Biochemist: The target is an LprI family lysozyme inhibitor from Acinetobacter: MLTVSQFTFADESKFTKQFSICMDNSRGTTSEMLDCMGIETKYQDTRLNKAYKEVMVTLTAECKSQLQQVQRAWIKYRDTNCNFYADSLATLNSANCFMEITASRVALLQIGI

The starting antibody Fv, numbered sequentially along each chain, is: VH: QVQLKQSGAELMKPGASVKISCKATGYTFTDYAIEWVKQRPGHGLEWIGEIIALLDMENYNEKFKGKATLTADTSSNTAYMQLSSLTSEDSAVYYCARGLGGPFSKGFFYGFDFWGQGTSVTVSS VL: DIQLTQSPASLSASVGETVTITCRASGNIKLRLAWYQQKQGKSPQLLVYNADRLADGVPSRFSGSGSGTQYSLKINSLQPEDFGNYYCQHENPNTTTFGGGTKLELK

Structure prediction before any mutation:
């Protein structure tokens, strides 16, 4: 599931068309690419919030508490993992890490864990 | 248009508790954290803590643990801060603010993009 | 715990001048820094996030720069509305720290 290869099956990319256009227009500058990744990360964040809410509505109180704890732990994992790259040379890797992992999490929640 | 509206000024006695509200409009409340900041007159800004309503998750500045309690009501899009055991050192303007990124993008974005108007708390000595 | 030291604590300047305010961190903060303006009696307003990104609606005469432990806010061609207090902010995943502030006054 985390290989993300299934996100390239039907839709060539798990990211928006706007992200692809933004990256193409960035002409390779770090600042412009980071802007593109930030916008996409916010979009994926919103998708994840929606998926989380939709799953929570279907759960019993005990399962809601468990999913909440799982999601809190997932945030700590992602932040620790992606912040490893957060220096000036690795800033693009950190941004891509946040974008990729957030988008992948939406798919796992939408499958109905 | 994003707006954070705080409750009005409070005049309090030492030892009492006060609860300040912060009502959010113009955006999806659960998509962002609410941050709380203290400012004494003529002094700088001091972060108290944050609440991520989507996950019922709070983070506190260690200095304010036991002093401040952060809660949120997603049905009314309102965050609250309760200050307990008030002393004259709690006299300040208190702000709520919105974190620039969402709960899952905070590790990428740094900063508070919208601020409430502030709530003045005065504790009589 | 990261500490932020702003300098200068106060600064007098004339309209049209260019000024620079600095923020020094006690350790590497990896571009996790924002700048705010606060006018007398008003709430703070975000100017710069992620060290060098201008917030929406902020005039292009403002710019942020820096890396590691040293960061700066530059204001080109000061306008009358630019006088007030300026704060830097560092944000870790679970904590936030503000600098002590810089008061920018009309000379």
């Amino acid at each position: 599931m985390l290989t993300v290869s299934q996100f390239t099956f039907a839709d060539e990319s798990k990211f928006t068309k706007q992200f692809s256009i933004c990256m193409d227009n960035s002409r390779g500058t770090t600042s412009e690419m980071l802007d593109c990744m930030g916008i996409e990360t916010k979009y994926q964040d919103t998708r994840l919030n929606k998926a989380y809410k939709e799953v929570m509505v279907t759960l019993t109180a005990e399962c809601k508490s468990q999913l909440q704890q799982v999601q809190r732990a997932w945030i700590k994992y992602r932040d620790t993992n992606c912040n490893f790259y957060a220096d000036s040379l690795a800033t693009l890797n950190s941004a891509n890490c946040f974008m990729e992992i957030t988008a992948s999490r939406v798919a796992l929640l939408q499958i109905g864990i | 248009q994003v707006q954070l509206k705080q409750s009005g000024a409070e005049l309090m006695k030492p030892g009492a508790s006060v609860k300040i509200s912060c009502k959010a409009t113009g955006y999806t409340f659960t998509d962002y954290a609410i941050e709380w900041v203290k400012q004494r007159p003529g002094h700088g800004l001091e972060w108290i803590g944050e609440i991520i309503a989507l996950l019922d998750m709070e983070n506190y500045n260690e200095k304010f643990k036991g002093k401040a309690t952060l809660t949120a009501d997603t049905s009314s899009n309102t965050a609250y801060m309760q200050l307990s055991s008030l002393t004259s050192e709690d006299s300040a303007v208190y702000y709520c603010a919105r974190g620039l990124g969402g709960p899952f993008s905070k590790g990428f974005f740094y900063g508070f993009d919208f601020w409430g108007q502030g709530t003045s708390v005065t504790v009589s000595s | 715990d990261i500490q932020l030291t702003q300098s200068p604590a106060s600064l007098s300047a004339s309209v049209g001048e260019t000024v620079t305010i600095t923020c020094r961190a006690s350790g590497n903060i990896k571009l996790r820094l924002a700048w705010y303006q606060q006018k007398q009696g008003k709430s703070p307003q975000l100017l710069v996030y992620n060290a060098d990104r201008l917030a929406d609606g902020v005039p292009s005469r403002f710019s942020g720069s820096g890396s590691g432990t040293q960061y700066s806010l530059k204001i080109n061609s000061l306008q009358p509305e630019d006088f007030g207090n300026y704060y830097c902010q560092h944000e870790n995943p679970n904590t936030t720290t503000f600098g002590g502030g810089t008061k920018l006054e009309l000379k």

Structural biologist: Every structure and effect on binding here is computed, not measured.

Biochemist: What does light Pro93 to Phe do? That CDR-L3 proline only grazes the target's Asn83.

Structural biologist: The ranking hardly moves, so proline stays. Phenylalanine rests against Asp79 and Asn83, polar partners that probably offer an aromatic ring little.

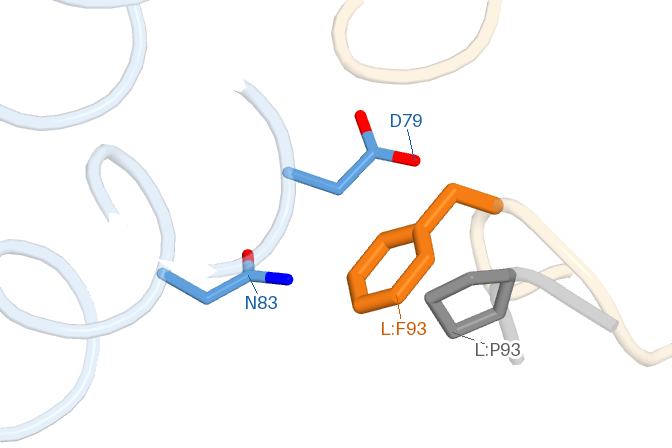
Light Pro93 to Phe beside Asp79 and Asn83, with the old side chain gray, the new one orange and target residues blue. Here and below, any dashes link polar atoms that lie close in one sampled model; only those that persist from model to model count as bonds in the text.

Biochemist: And heavy Tyr110 to Arg, in CDR-H3? The tyrosine also just brushes Asn83.

Structural biologist: This mutant ranks better and becomes the running best. Arginine lies near the target's Asp35 with little contact, while light Tyr49 gains a hydrogen bond to that aspartate. Favorable charge may help, though contacts shift elsewhere too.

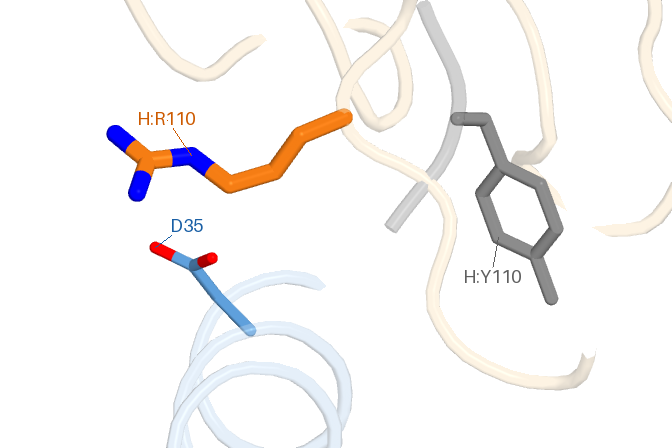
Heavy Tyr110 to Arg near the target's Asp35, with the old binder overlaid on the new pose.

Biochemist: Heavy Gly99, in CDR-H3, has no lasting target contact. What about Gly99 to Pro?

Structural biologist: The prediction is about level, and glycine stays. Proline makes no lasting contact either; the loop apparently tolerates the stiffening.

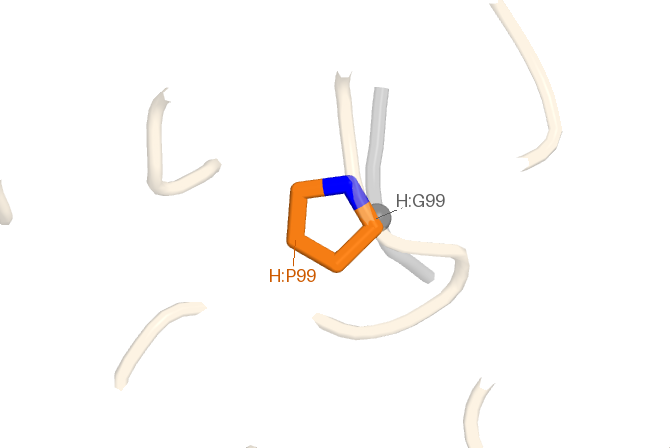
Heavy Gly99 to Pro, with no target residue close enough to draw.

Biochemist: Take heavy Leu100 to Glu with heavy Phe104 to Tyr. Leucine skims the target's Lys42; phenylalanine nestles against Asp45, Leu48, Asn49, Trp74 and Ile75.

Structural biologist: They rank much the same and aren't kept. Glutamate forms no stable pair with Lys42. Tyrosine lies against Asp45, Ile75 and Arg78 and hydrogen-bonds to Asn49, perhaps an even trade.

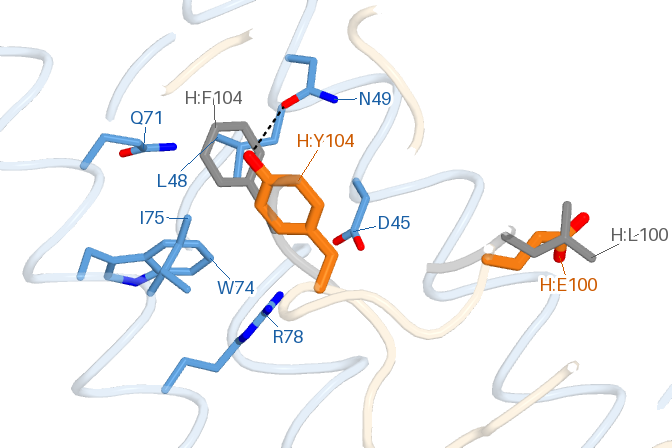
Heavy Phe104 to Tyr and Leu100 to Glu, with target residues including Asp45, Asn49, Ile75 and Arg78.

Biochemist: How about heavy Thr30 to Met with light Arg53 to Tyr? The CDR-H1 threonine hydrogen-bonds to the target's Lys53, and the CDR-L2 arginine forms salt bridges with Glu32 and Asp35.

Structural biologist: Predicted affinity falls sharply, and both are dropped. No reliable pose emerges. Losing the hydroxyl, the charge or both could be responsible.

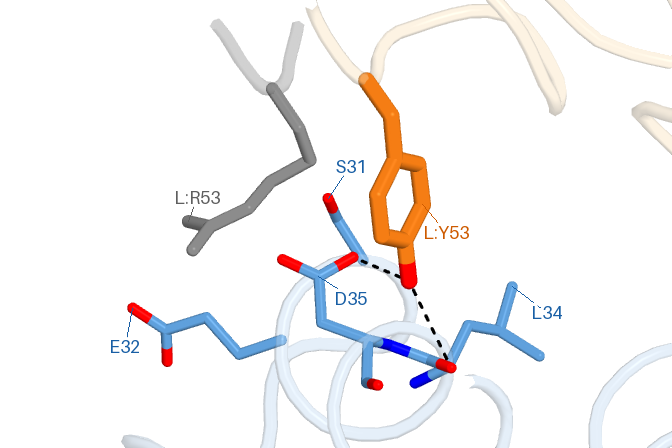
Light Arg53 to Tyr by the target's Ser31, Glu32, Leu34 and Asp35.

Biochemist: What if heavy Leu100, at the fringe of Lys42, goes to Tyr?

Structural biologist: It ties with the running best, which stands. Tyrosine leans on the target's Gly38 and Lys42 and hydrogen-bonds to the Gly38 backbone, so added contacts needn't bring a gain.

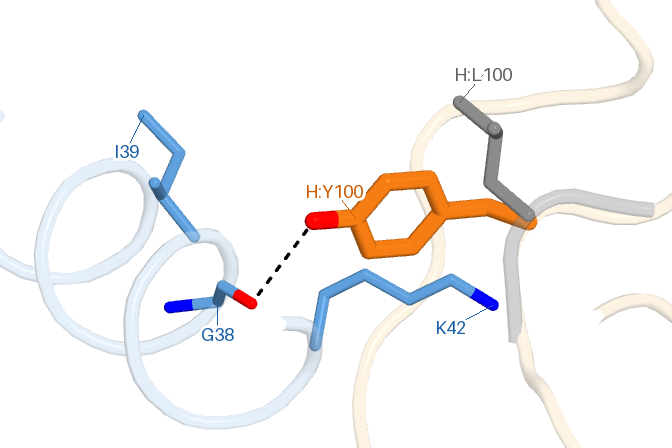
Heavy Leu100 to Tyr beside the target's Gly38, Ile39 and Lys42.

Biochemist: Then heavy Leu100 to Phe with heavy Phe108 to Tyr? Leucine grazes Lys42, and the CDR-H3 phenylalanine covers the target's Gly38.

Structural biologist: The prediction is essentially unchanged, so neither stays. Phe100 contacts Lys42, while Tyr108 keeps Gly38 and hydrogen-bonds to Asp35. That bond may merely replace one with water.

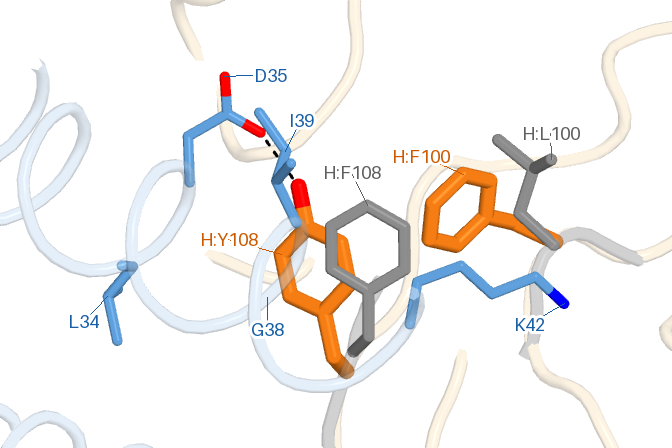
Heavy Phe108 to Tyr and Leu100 to Phe near the target's Asp35, Gly38 and Lys42.

Biochemist: Consider heavy Thr30 to Ile with heavy Leu54 to Tyr. Threonine bonds to the target's Lys53, and the CDR-H2 leucine sits against Asn49, Tyr52 and Lys53.

Structural biologist: The pair comes out behind in the prediction and is discarded. Isoleucine touches Asn49 but lacks the hydrogen bond; tyrosine keeps Tyr52 and Lys53 but loses Asn49. Either swap could be the cost.

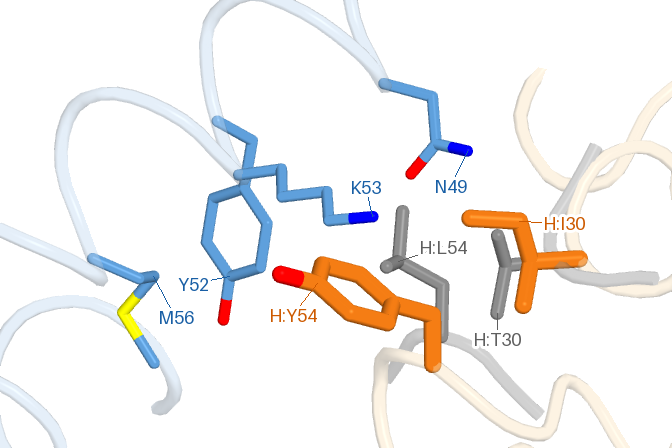
Heavy Leu54 to Tyr and Thr30 to Ile by the target's Asn49, Tyr52 and Lys53.

Biochemist: What of heavy Tyr32 to Lys, heavy Gly102 to Arg and light Leu31 to Ala? Tyrosine rests on the target's Lys42, glycine skirts Lys42 and Asp45, and leucine meets Thr30 and Ser31.

Structural biologist: This mutant ranks far worse and is set aside. With no trustworthy pose, I can only suspect repulsion near Lys42, crowding or lost packing.

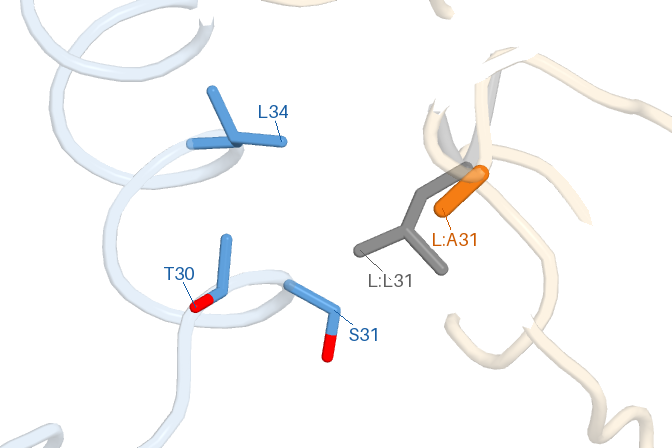
Light Leu31 to Ala, overlaid on the earlier pose, by the target's Thr30, Ser31 and Leu34.

Biochemist: Suppose heavy Phe104 to Tyr comes with light Leu31 to Val. The ring sits by the target's Trp74 and Ile75, the CDR-L1 leucine by Thr30 and Ser31.

Structural biologist: It draws level in the prediction and isn't adopted. Tyrosine preserves the ring's packing, while valine only brushes Ser31 and Leu34. Both conservative swaps seem tolerable.

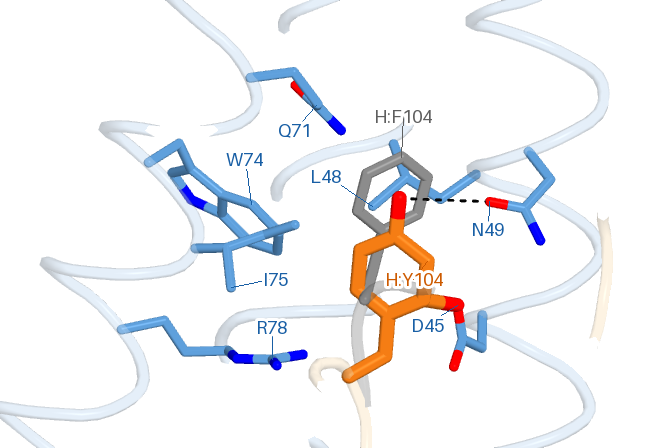
Heavy Phe104 to Tyr among target residues including Asp45, Leu48, Trp74 and Ile75.

Biochemist: And heavy Phe104 to Asp, at that same site between Asp45 and Ile75?

Structural biologist: Predicted affinity drops steeply, so phenylalanine remains. The pose is uncertain, but aspartate would put negative charge beside Asp45 and remove the ring that tyrosine preserves.

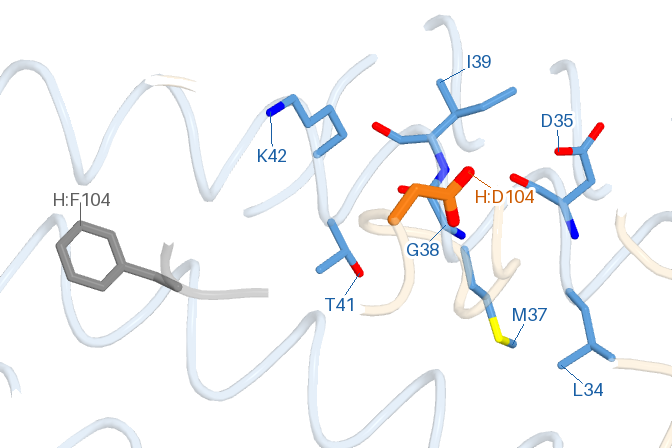
Heavy Phe104 to Asp, overlaid on the earlier pose, with the target's Leu34, Asp35, Gly38, Thr41 and Lys42.

Biochemist: What about heavy Lys106 to Ala with heavy Gly107 to Pro, in CDR-H3? Lysine has no persistent contact, and glycine just reaches the target's Phe98.

Structural biologist: They come out ahead in the prediction and join Arg110 in the running best. Proline settles against Ser94, Ala95 and Phe98, alanine grazes Asn83, and heavy Phe104 loses some contacts. Nonpolar packing and a stiffer loop may help, but neither swap is isolated.

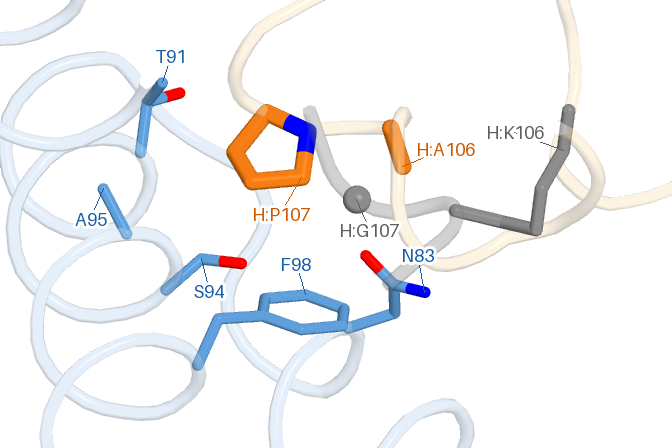
Heavy Gly107 to Pro and Lys106 to Ala by the target's Asn83, Ser94, Ala95 and Phe98, with the old binder overlaid.

Biochemist: Now heavy Pro103 to Tyr, light Tyr49 to Ala and light Asn50 to Ile? The CDR-H3 proline touches the target's Asp79, the framework tyrosine hydrogen-bonds to Asp35, and the CDR-L2 asparagine skims Ser31 and Leu34.

Structural biologist: Predicted affinity rises, and all three carry forward. Tyr103 lies against Thr41 and Phe98 and hydrogen-bonds to Asp45 and Arg78, plausibly suiting that mixed surface. Ala49 loses contact, while Ile50 covers Ser31, Leu34 and Asp35. This mutant alone can't divide the credit.

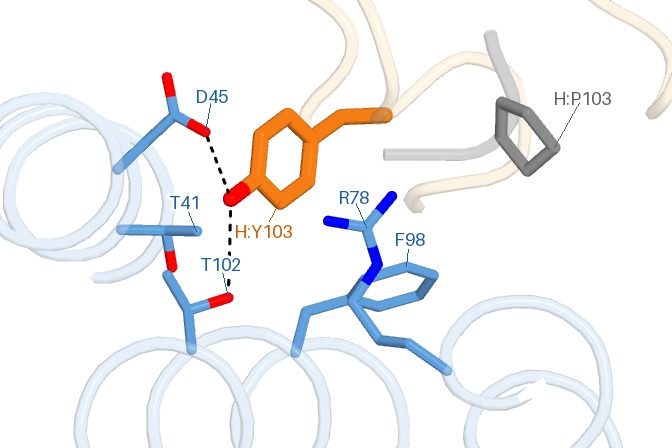
Heavy Pro103 to Tyr among the target's Thr41, Asp45, Arg78 and Phe98, with the old binder overlaid.

Biochemist: What if light Ile50, against Ser31, Leu34 and Asp35, goes back to Asn?

Structural biologist: It ranks worse, so isoleucine stays. Asparagine holds no lasting contact. This isolates a contribution from Ile50, probably nonpolar packing against the target's Leu34.

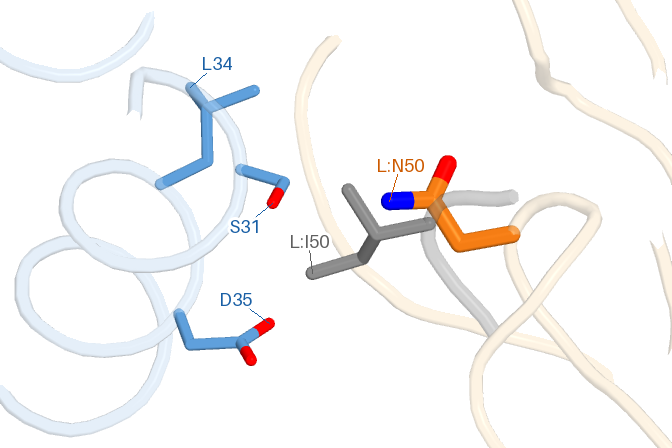
Light Ile50 to Asn by the target's Ser31, Leu34 and Asp35.

Biochemist: Heavy Leu100 now rests on Lys42. How does Leu100 to Tyr fare here?

Structural biologist: The ranking holds steady, and leucine is retained. Tyrosine hydrogen-bonds to the target's Gly38 and Ile39 backbone, but heavy Tyr103 loses Asp45, possibly offsetting that.

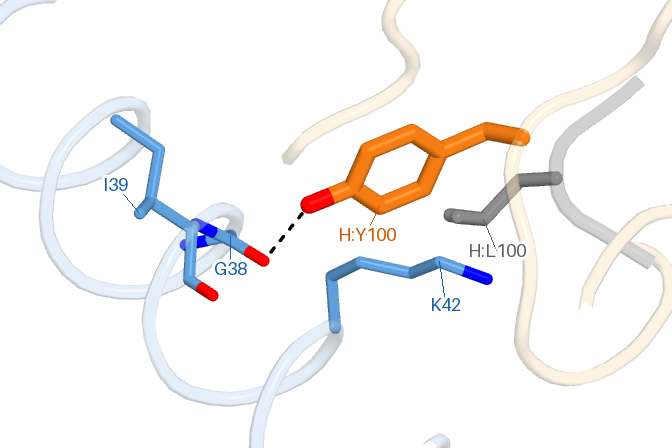
Heavy Leu100 to Tyr with the target's Gly38, Ile39 and Lys42.

Biochemist: Which design is best overall?

Structural biologist: The one with heavy Tyr103, Ala106, Pro107 and Arg110, plus light Ala49 and Ile50. It ranks far better than the start, with a confidently predicted interface: VH: QVQLKQSGAELMKPGASVKISCKATGYTFTDYAIEWVKQRPGHGLEWIGEIIALLDMENYNEKFKGKATLTADTSSNTAYMQLSSLTSEDSAVYYCARGLGGYFSAPFFRGFDFWGQGTSVTVSS VL: DIQLTQSPASLSASVGETVTITCRASGNIKLRLAWYQQKQGKSPQLLVAIADRLADGVPSRFSGSGSGTQYSLKINSLQPEDFGNYYCQHENPNTTTFGGGTKLELK

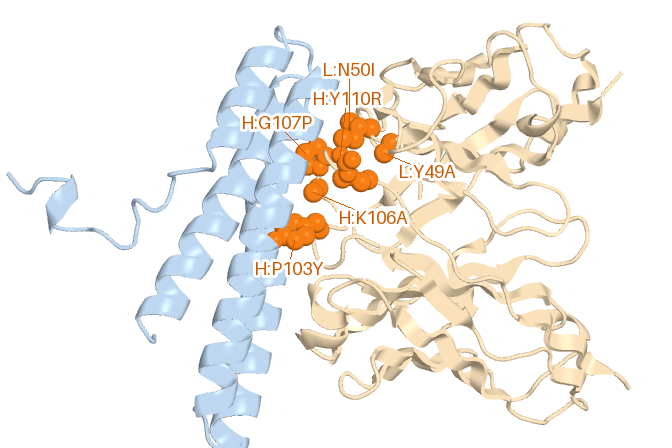
The final complex, target pale blue and binder pale orange, with changed side chains as orange spheres.

Biochemist: So what does this target want?

Structural biologist: The predictions favor nonpolar side chains at heavy 107 and 108 over the target's Leu34, Ala95 and Phe98, and isoleucine at light 50 beside Leu34. Heavy Tyr103 offers a ring and hydrogen bonds between Asp45 and Arg78. Positive charge suits the acidic patch: heavy Arg110 now pairs with Asp35, and light Arg53 with Glu32 and Asp35. Heavy Thr30 supplies a hydroxyl for Lys53, while heavy Leu54, Leu55 and Met57 cover Tyr52, Arg72 and Ile75.

They disfavor asparagine at light 50 and aspartate at heavy 104, although that phenylalanine makes no steady contact in the final pose. More tentatively, avoid replacing heavy Thr30 or light Arg53, or adding positive charge near the target's Lys42. Larger rings at heavy 100 or light 93 add contacts without a predicted gain.